Editing an antibody Fv against a DUF982 protein

The target is a DUF982 domain-containing protein from Chelativorans: MENSSFEVPVTIFVGLGFPTSVSSVAEGYALLAEWPYSRRDRAHSIALKACRAALDGMIDAETARGTFVAFARKTGILIPEPVIAARQTKVLGRQVSA

The starting Fv, with VH and VL each numbered sequentially: VH: EVQLQESGAELMKPGASVKISCKATGYGSNSFWMEWIKQRPGHSLEWIGEIFLLDGTAYYNEKVKGKVTFTADASSNTAYMQLSSLTSEDSAVYYCARGELAFDYWGQGTTLTVSS VL: DIELTQSPATLSVTPGDSVSLSCRASQSVFKLLHWYQQKSHESPRLLIKYANKLASGIPSRFSGSGSGTDFTLSINSVETEDFGVYFCQQTISYTWTFGGGTKLDIK

Predicted structure:
Amino acid sequence: MENSSFEVPVTIFVGLGFPTSVSSVAEGYALLAEWPYSRRDRAHSIALKACRAALDGMIDAETARGTFVAFARKTGILIPEPVIAARQTKVLGRQVSA
Amino acid sequence: EVQLQESGAELMKPGASVKISCKATGYGSNSFWMEWIKQRPGHSLEWIGEIFLLDGTAYYNEKVKGKVTFTADASSNTAYMQLSSLTSEDSAVYYCARGELAFDYWGQGTTLTVSS
Amino acid sequence: DIELTQSPATLSVTPGDSVSLSCRASQSVFKLLHWYQQKSHESPRLLIKYANKLASGIPSRFSGSGSGTDFTLSINSVETEDFGVYFCQQTISYTWTFGGGTKLDIK
């Protein structure tokens, strides 16, 4: 299985109120695999399949990221990337979780 | 090797209902999605929806809301599609297919003709 | 829904020619774009999955390329068995959609 990093992490809001950064196919897959069964929907199903295909080397990480973003948006946990990208750029090359 | 066998052609009157079956054979599990696709003569393919054979979880194209119902019999690896309140717009070949995101296996197609 | 526009609608060629078929998506589908062949009175057959991965049992004269919105199916040295209709399909959105098809005819 291959684990490839996303070009830009996906920031989501799950749990105790701190943003969580999903930076790779493996991280996205793990979150999807742990997702409560009763809350799974079609967007979850597509993202899970795409992340598995990427881990199997069949598609690239950016394709898997696209399906994960769609899942996060549909589920209402997505934090918009422009805000997070601006914060990261402002810290001059250091990654600072917001 | 997986093979998908659909039920035979149907000639139906408007207003009736019909149930089309698709049986998966070959060595494997029933932990897979069965896809349903419609093709009217001279038209492209239209995805109708999918059902997970093991537990019957189903997702539908919004365009078929109220027209189509999927069921499954996990013990026989058979998926069913019921079309209700038939009209001439339902005349088509209906395929079942299997695969994760791309459809690797296809049934032979079931021709449905709806005429008065 | 994501619209897939295939061009040309019909392509007439002689066996031995090399051809390229186009599929354009109304918005990015990344690499979740697949190609099928349908011969007259037959079920579709998967040729290419994930934009550029050859399906099992498909001859290497078939290839796919593209990402995002613009995709190409290429057939190097068309054989008589290749005539038929070719469809592209996206599977990134909630509702999966197919293109209108390109008919590959003998000249």

Every structure and every change in binding described here is a prediction, and none has been measured.

Q: In CDR-L1, VL K31 rests against target D60 and makes a backbone hydrogen bond to target T63. What does K to Q at position 31 do?

A: Predicted affinity increases, and the edit enters the parent sequence, the best design so far. Glutamine keeps both contacts, adds packing against target I59 and T63, and hydrogen-bonds to the D60 backbone. VL L32 also reaches I59. This closer fit may explain the gain.

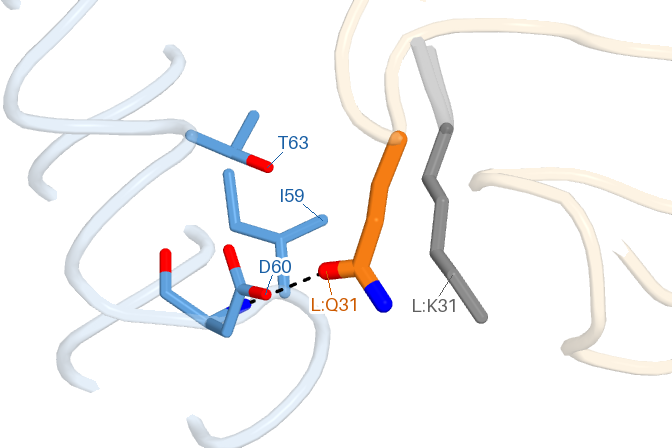
VL K to Q at position 31, with the old side chain gray, the new one orange, and target I59, D60 and T63 blue. The close-ups each come from a single predicted structure, whose polar contacts are dashed; the text follows the consensus of the predictions, so the two can differ.

Q: VL L32 lies against target I59 and T63, while VL S93 in CDR-L3 grazes target R42 and I46. What follows from L to F at position 32 with S to H at position 93?

A: Computed binding goes down sharply, so the parent sequence stays. The complex cannot be modelled reliably. Either larger side chain might crowd the interface.

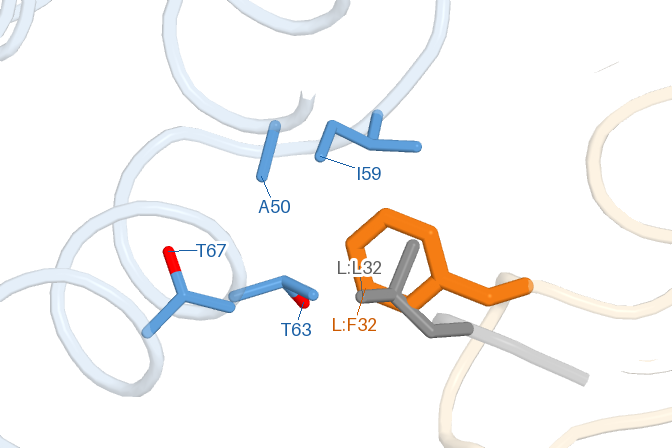
VL L to F at position 32, with target A50, I59, T63 and T67.

Q: VL F30 contacts target E62, T63 and G66, and VL Y94 meets target R42 through packing and a backbone hydrogen bond. How does the design fare with F to G at position 30 and Y to E at position 94?

A: It outperforms the parent sequence in silico, and both edits carry forward. Glycine only brushes T63, and VL Q31 and W96 lose some packing. However, E94 keeps the R42 contacts and forms a salt bridge with target K74, while VH E50 gains one with target K49. Charge pairing plausibly outweighs the lost packing, though neither edit is tested alone.

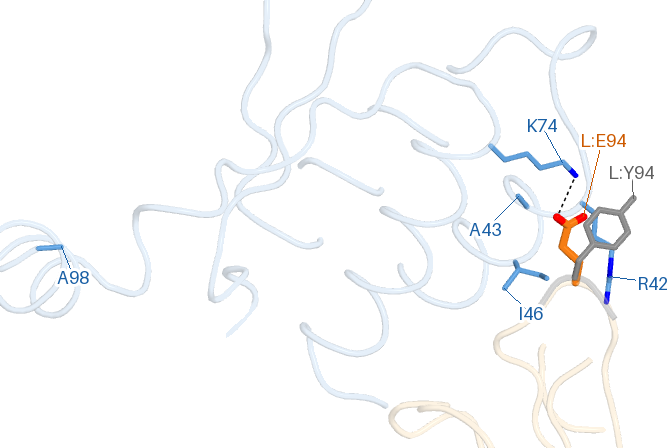
VL Y to E at position 94, with target R42, A43, I46 and K74.

Q: VH Y59 in CDR-H2 leans on target D41 and R42. What if Y to H at position 59 accompanies VL L to W at position 32, replacing the leucine beside target I59 and T63?

A: The pair is predicted to destabilize the complex severely and is dropped. No dependable structure emerges, but a bulky ring at VL position 32 is again a suspect.

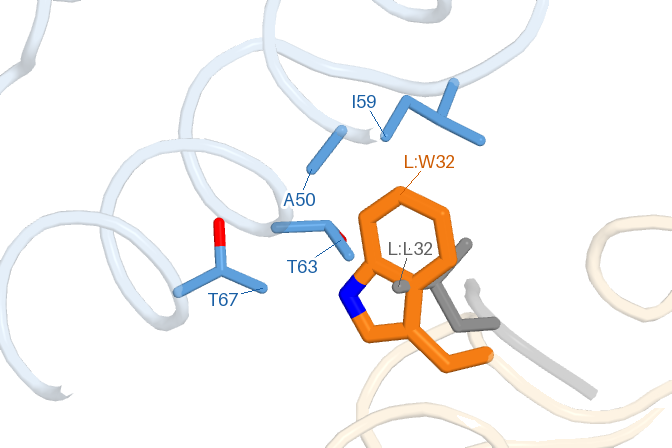
VL L to W at position 32, with target A50, I59, T63 and T67.

Q: What about VH Y to N at position 59 alone, removing the ring that meets target D41 and R42?

A: Predicted affinity hardly moves, and tyrosine stays. Asparagine retains only the R42 contact. The salt bridges from VH E50 to target K49 and VH E100 to target R52 disappear, perhaps offset by new packing of VL Y50 and W96 on target A53 and I46.

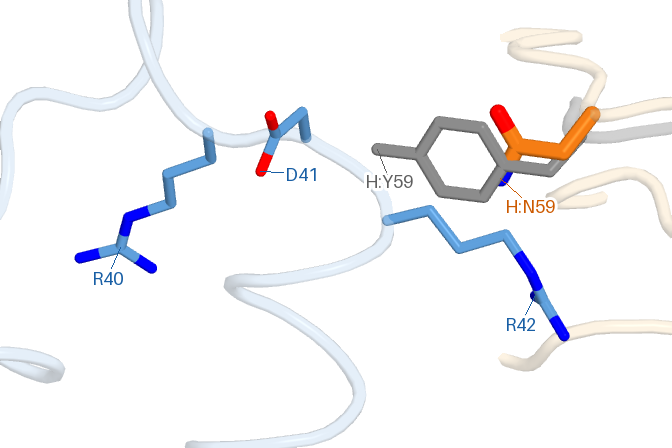
VH Y to N at position 59, with target R40, D41 and R42.

Q: VH D55 in CDR-H2 has no consistent contact with the target. Does D to E at position 55 matter?

A: Computed binding holds level, and the edit is not kept. The longer acid just reaches target Y37, apparently too lightly to count.

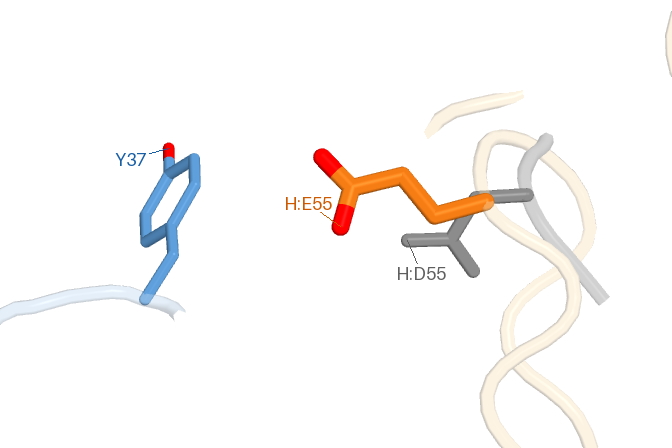
VH D to E at position 55, with target Y37.

Q: What does VL L to Y at position 32 do by itself, where leucine touches target I59 and T63?

A: It underperforms in silico by a wide margin, so leucine remains. The model finds no trustworthy placement for the Fv. This time the edit is isolated, and with the phenylalanine and tryptophan trials it suggests a space too tight for an aromatic ring.

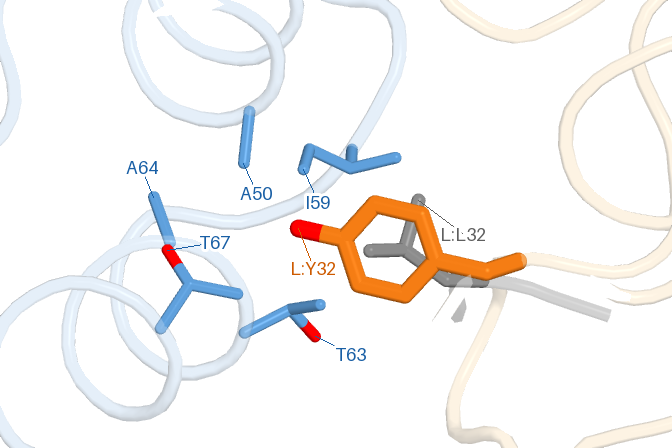
VL L to Y at position 32, with target A50, I59, T63, A64 and T67.

Q: VL K53 in CDR-L2 lies along target M58. What comes of K to R at position 53?

A: Predicted affinity is essentially unchanged, and lysine stays. Arginine keeps the packing and hydrogen-bonds to the backbone of target G57 and M58. Such bonds may do little more than replace bonds to water.

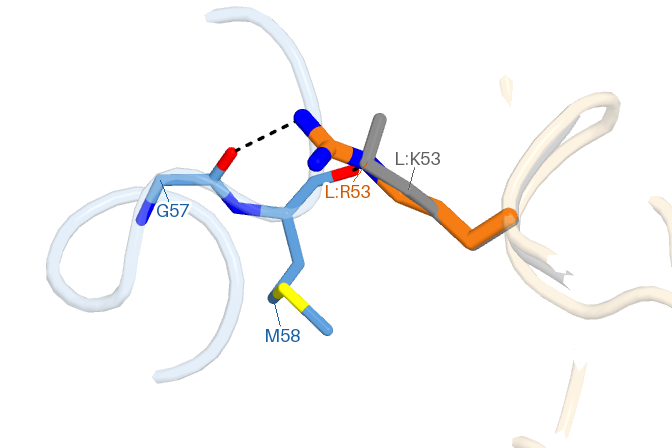
VL K to R at position 53, with target G57 and M58.

Q: VL Y50 in CDR-L2 covers target M58 and I59, and VL S93 skims target R42 and I46. What happens with Y to R at position 50 plus S to T at position 93?

A: Predicted affinity decreases steeply, and both are discarded. Arginine still contacts M58 and I59, and threonine grazes I46. The salt bridges to target K49 and R52 are lost, but VH N59 loses them without penalty. Placing a charge against a hydrophobic patch is a plausible cause, although threonine cannot be cleared.

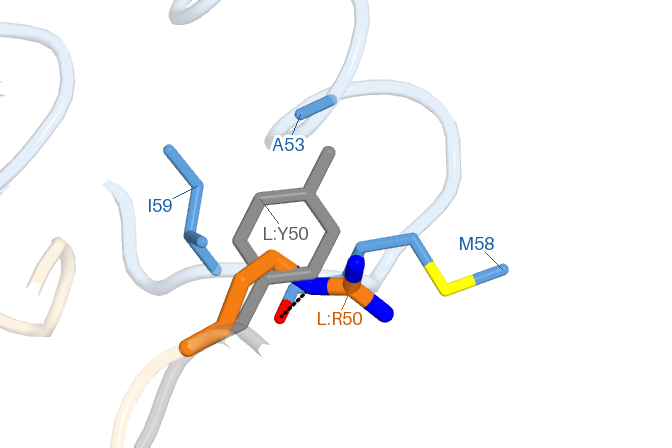
VL Y to R at position 50, with target A53, M58 and I59.

Q: VL Q31 touches target I59 and D60, with hydrogen bonds to D60 and T63. What does reverting it, Q to K at position 31, do now?

A: The two versions perform about equally in silico, and glutamine is retained. Lysine keeps I59 and the backbone bond to T63 but lets go of D60. Glutamine's earlier advantage may therefore depend on its surroundings, which now include VL G30 and E94.

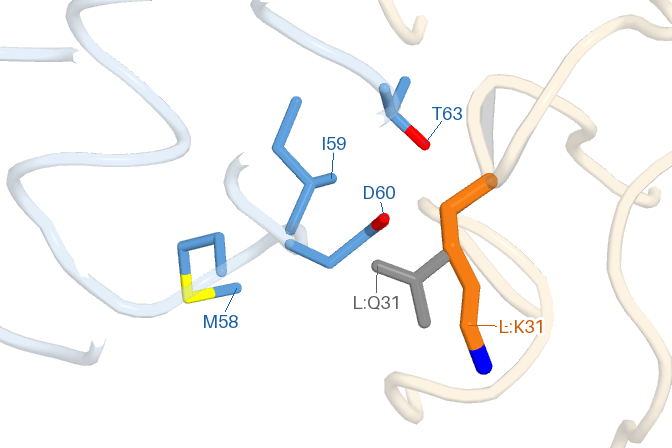
VL Q to K at position 31, with target M58, I59, D60 and T63.

Q: VL L32 meets target I59 and T63, and VL I92 in CDR-L3 meets target T67. What is the effect of L to S at position 32 with I to V at position 92?

A: Computed binding goes down, and neither is kept. Valine still contacts T67, but serine scarcely reaches I59 and T63. Lost hydrophobic packing at position 32 is the likelier cause, despite gains elsewhere such as a salt bridge from VH E35 to target K49, but the edits are not separated.

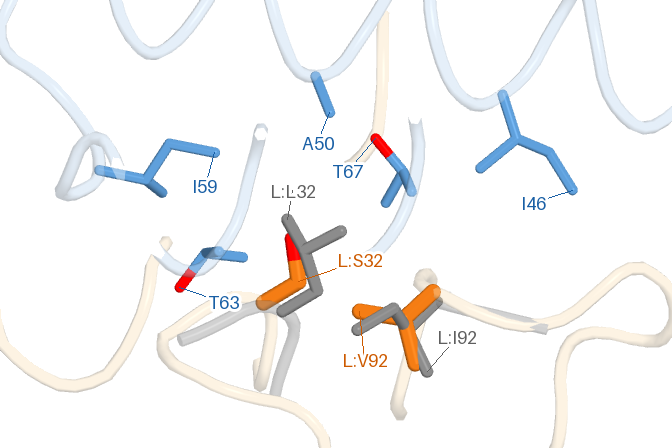
VL L to S at position 32 and I to V at position 92, with target I46, A50, I59, T63 and T67.

Q: How does VH Y to A at position 59 fare, trimming the side chain beside target D41 and R42 to a methyl group?

A: The complex is predicted to be about as stable, and the parent sequence stands. Alanine still touches R42. As with asparagine, VL Y50 and W96 gain packing while VH E50 loses its bridge to target K49. The ring appears dispensable.

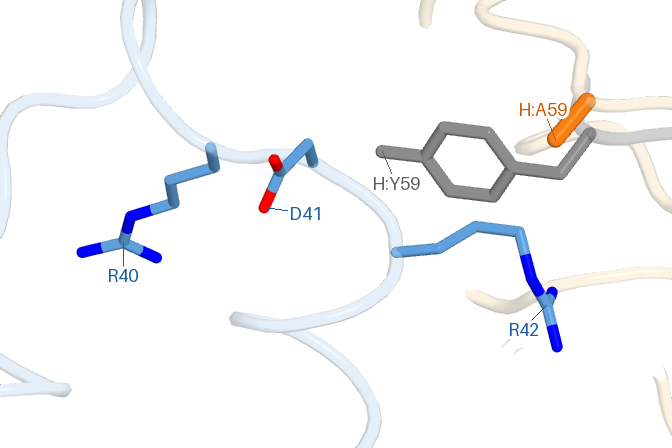
VH Y to A at position 59, with target R40, D41 and R42.

Q: VH D to G at position 55 removes an acid with no lasting target partner. What results?

A: Predicted affinity stays much the same, and aspartate remains. Glycine finds no partner either, which fits a position outside the working interface.

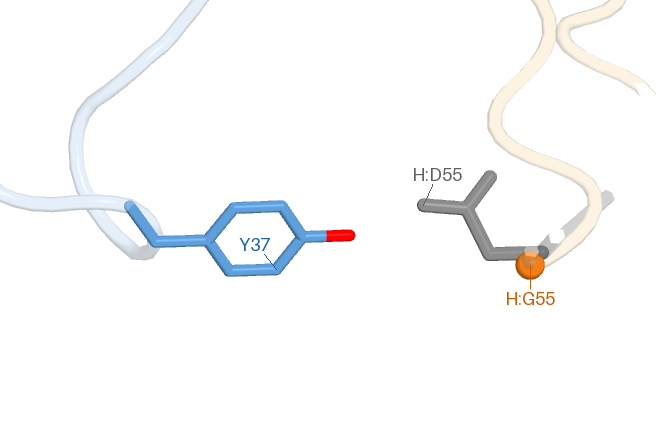
VH D to G at position 55, with target Y37.

Q: VH Y59 contacts target D41 and R42, while VL T91 in CDR-L3 lightly touches target I46. What about VH Y to F at position 59 with VL T to K at position 91?

A: The pair greatly underperforms in silico and is set aside. Both residues keep their predecessors' contacts, and VH E100 loses its bridge to target R52, which hardly explains so large a drop. Since position 59 tolerates asparagine and alanine, suspicion falls on the lysine, a long positive side chain near a basic target surface.

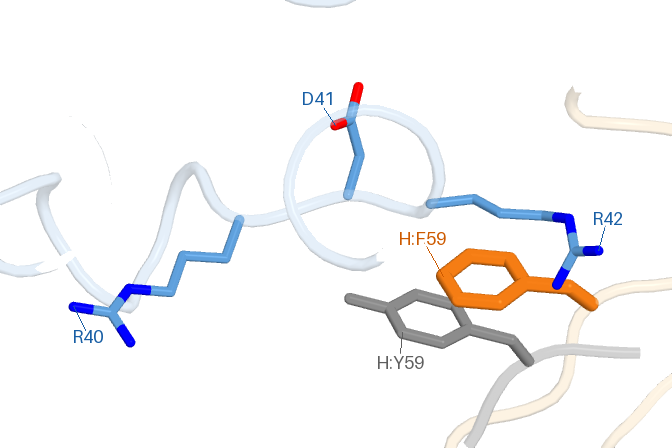
VH Y to F at position 59, with target R40, D41 and R42.

Q: VH S31 in CDR-H1 makes no persistent target contact. What does S to A at position 31 change?

A: Computed binding is about the same, so serine stays. Alanine does not engage the target either, which probably explains the indifference.

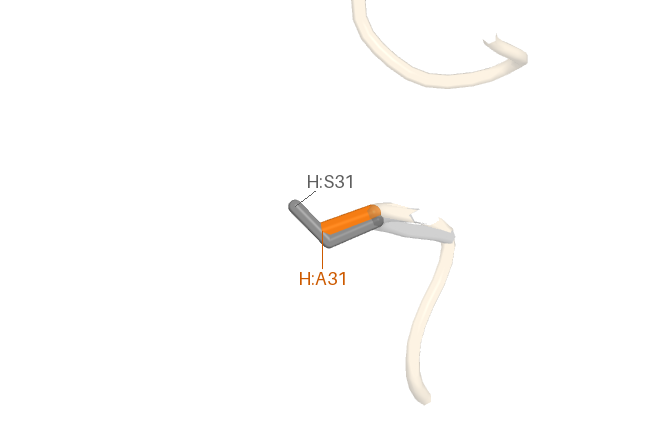
VH S to A at position 31, with no target residue near enough to draw.

The best design carries three VL edits: F to G at position 30, K to Q at position 31 and Y to E at position 94. It far outperforms the starting Fv in silico, and its interface is modelled with confidence.

Its sequence is: VH: EVQLQESGAELMKPGASVKISCKATGYGSNSFWMEWIKQRPGHSLEWIGEIFLLDGTAYYNEKVKGKVTFTADASSNTAYMQLSSLTSEDSAVYYCARGELAFDYWGQGTTLTVSS VL: DIELTQSPATLSVTPGDSVSLSCRASQSVGQLLHWYQQKSHESPRLLIKYANKLASGIPSRFSGSGSGTDFTLSINSVETEDFGVYFCQQTISETWTFGGGTKLDIK

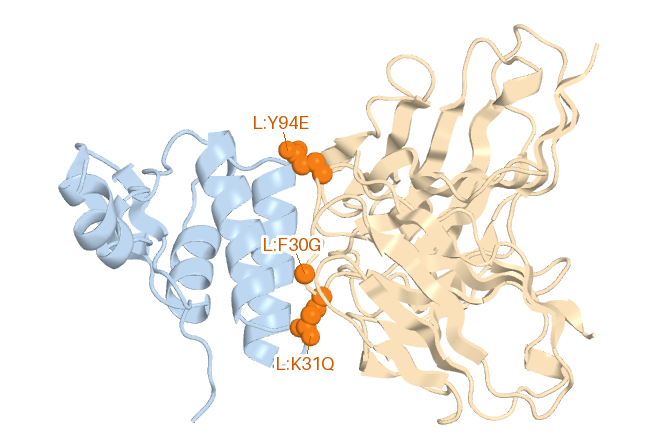
The final complex, with the target pale blue, the Fv pale orange and the side chains that differ from the start as orange spheres.

The predictions favor a binder that meets this target's basic helical residues with acids: VH E50 for target R42 and K49, VH E100 for target R52, and VL E94 for target K74. Hydrophobic side chains accompany these pairs, with VH W33 and L101 on target K49, and VH W47 and VL W96 on target R42.

Around target M58, I59, T63 and T67, they favor snug, largely uncharged packing from VL L32, Y50 and I92. Position 32 gives the clearest lesson, since leucine does better than every design with an aromatic residue or serine there. Glutamine suits VL position 31, though its advantage depends on context, and VL position 30 can be glycine, at least alongside E94.

The predictions argue against rings at VL position 32 and, less certainly, against positive charges at VL positions 50 and 91. The single edits tried at VH positions 31, 55 and 59 and VL position 53 make little difference to computed binding.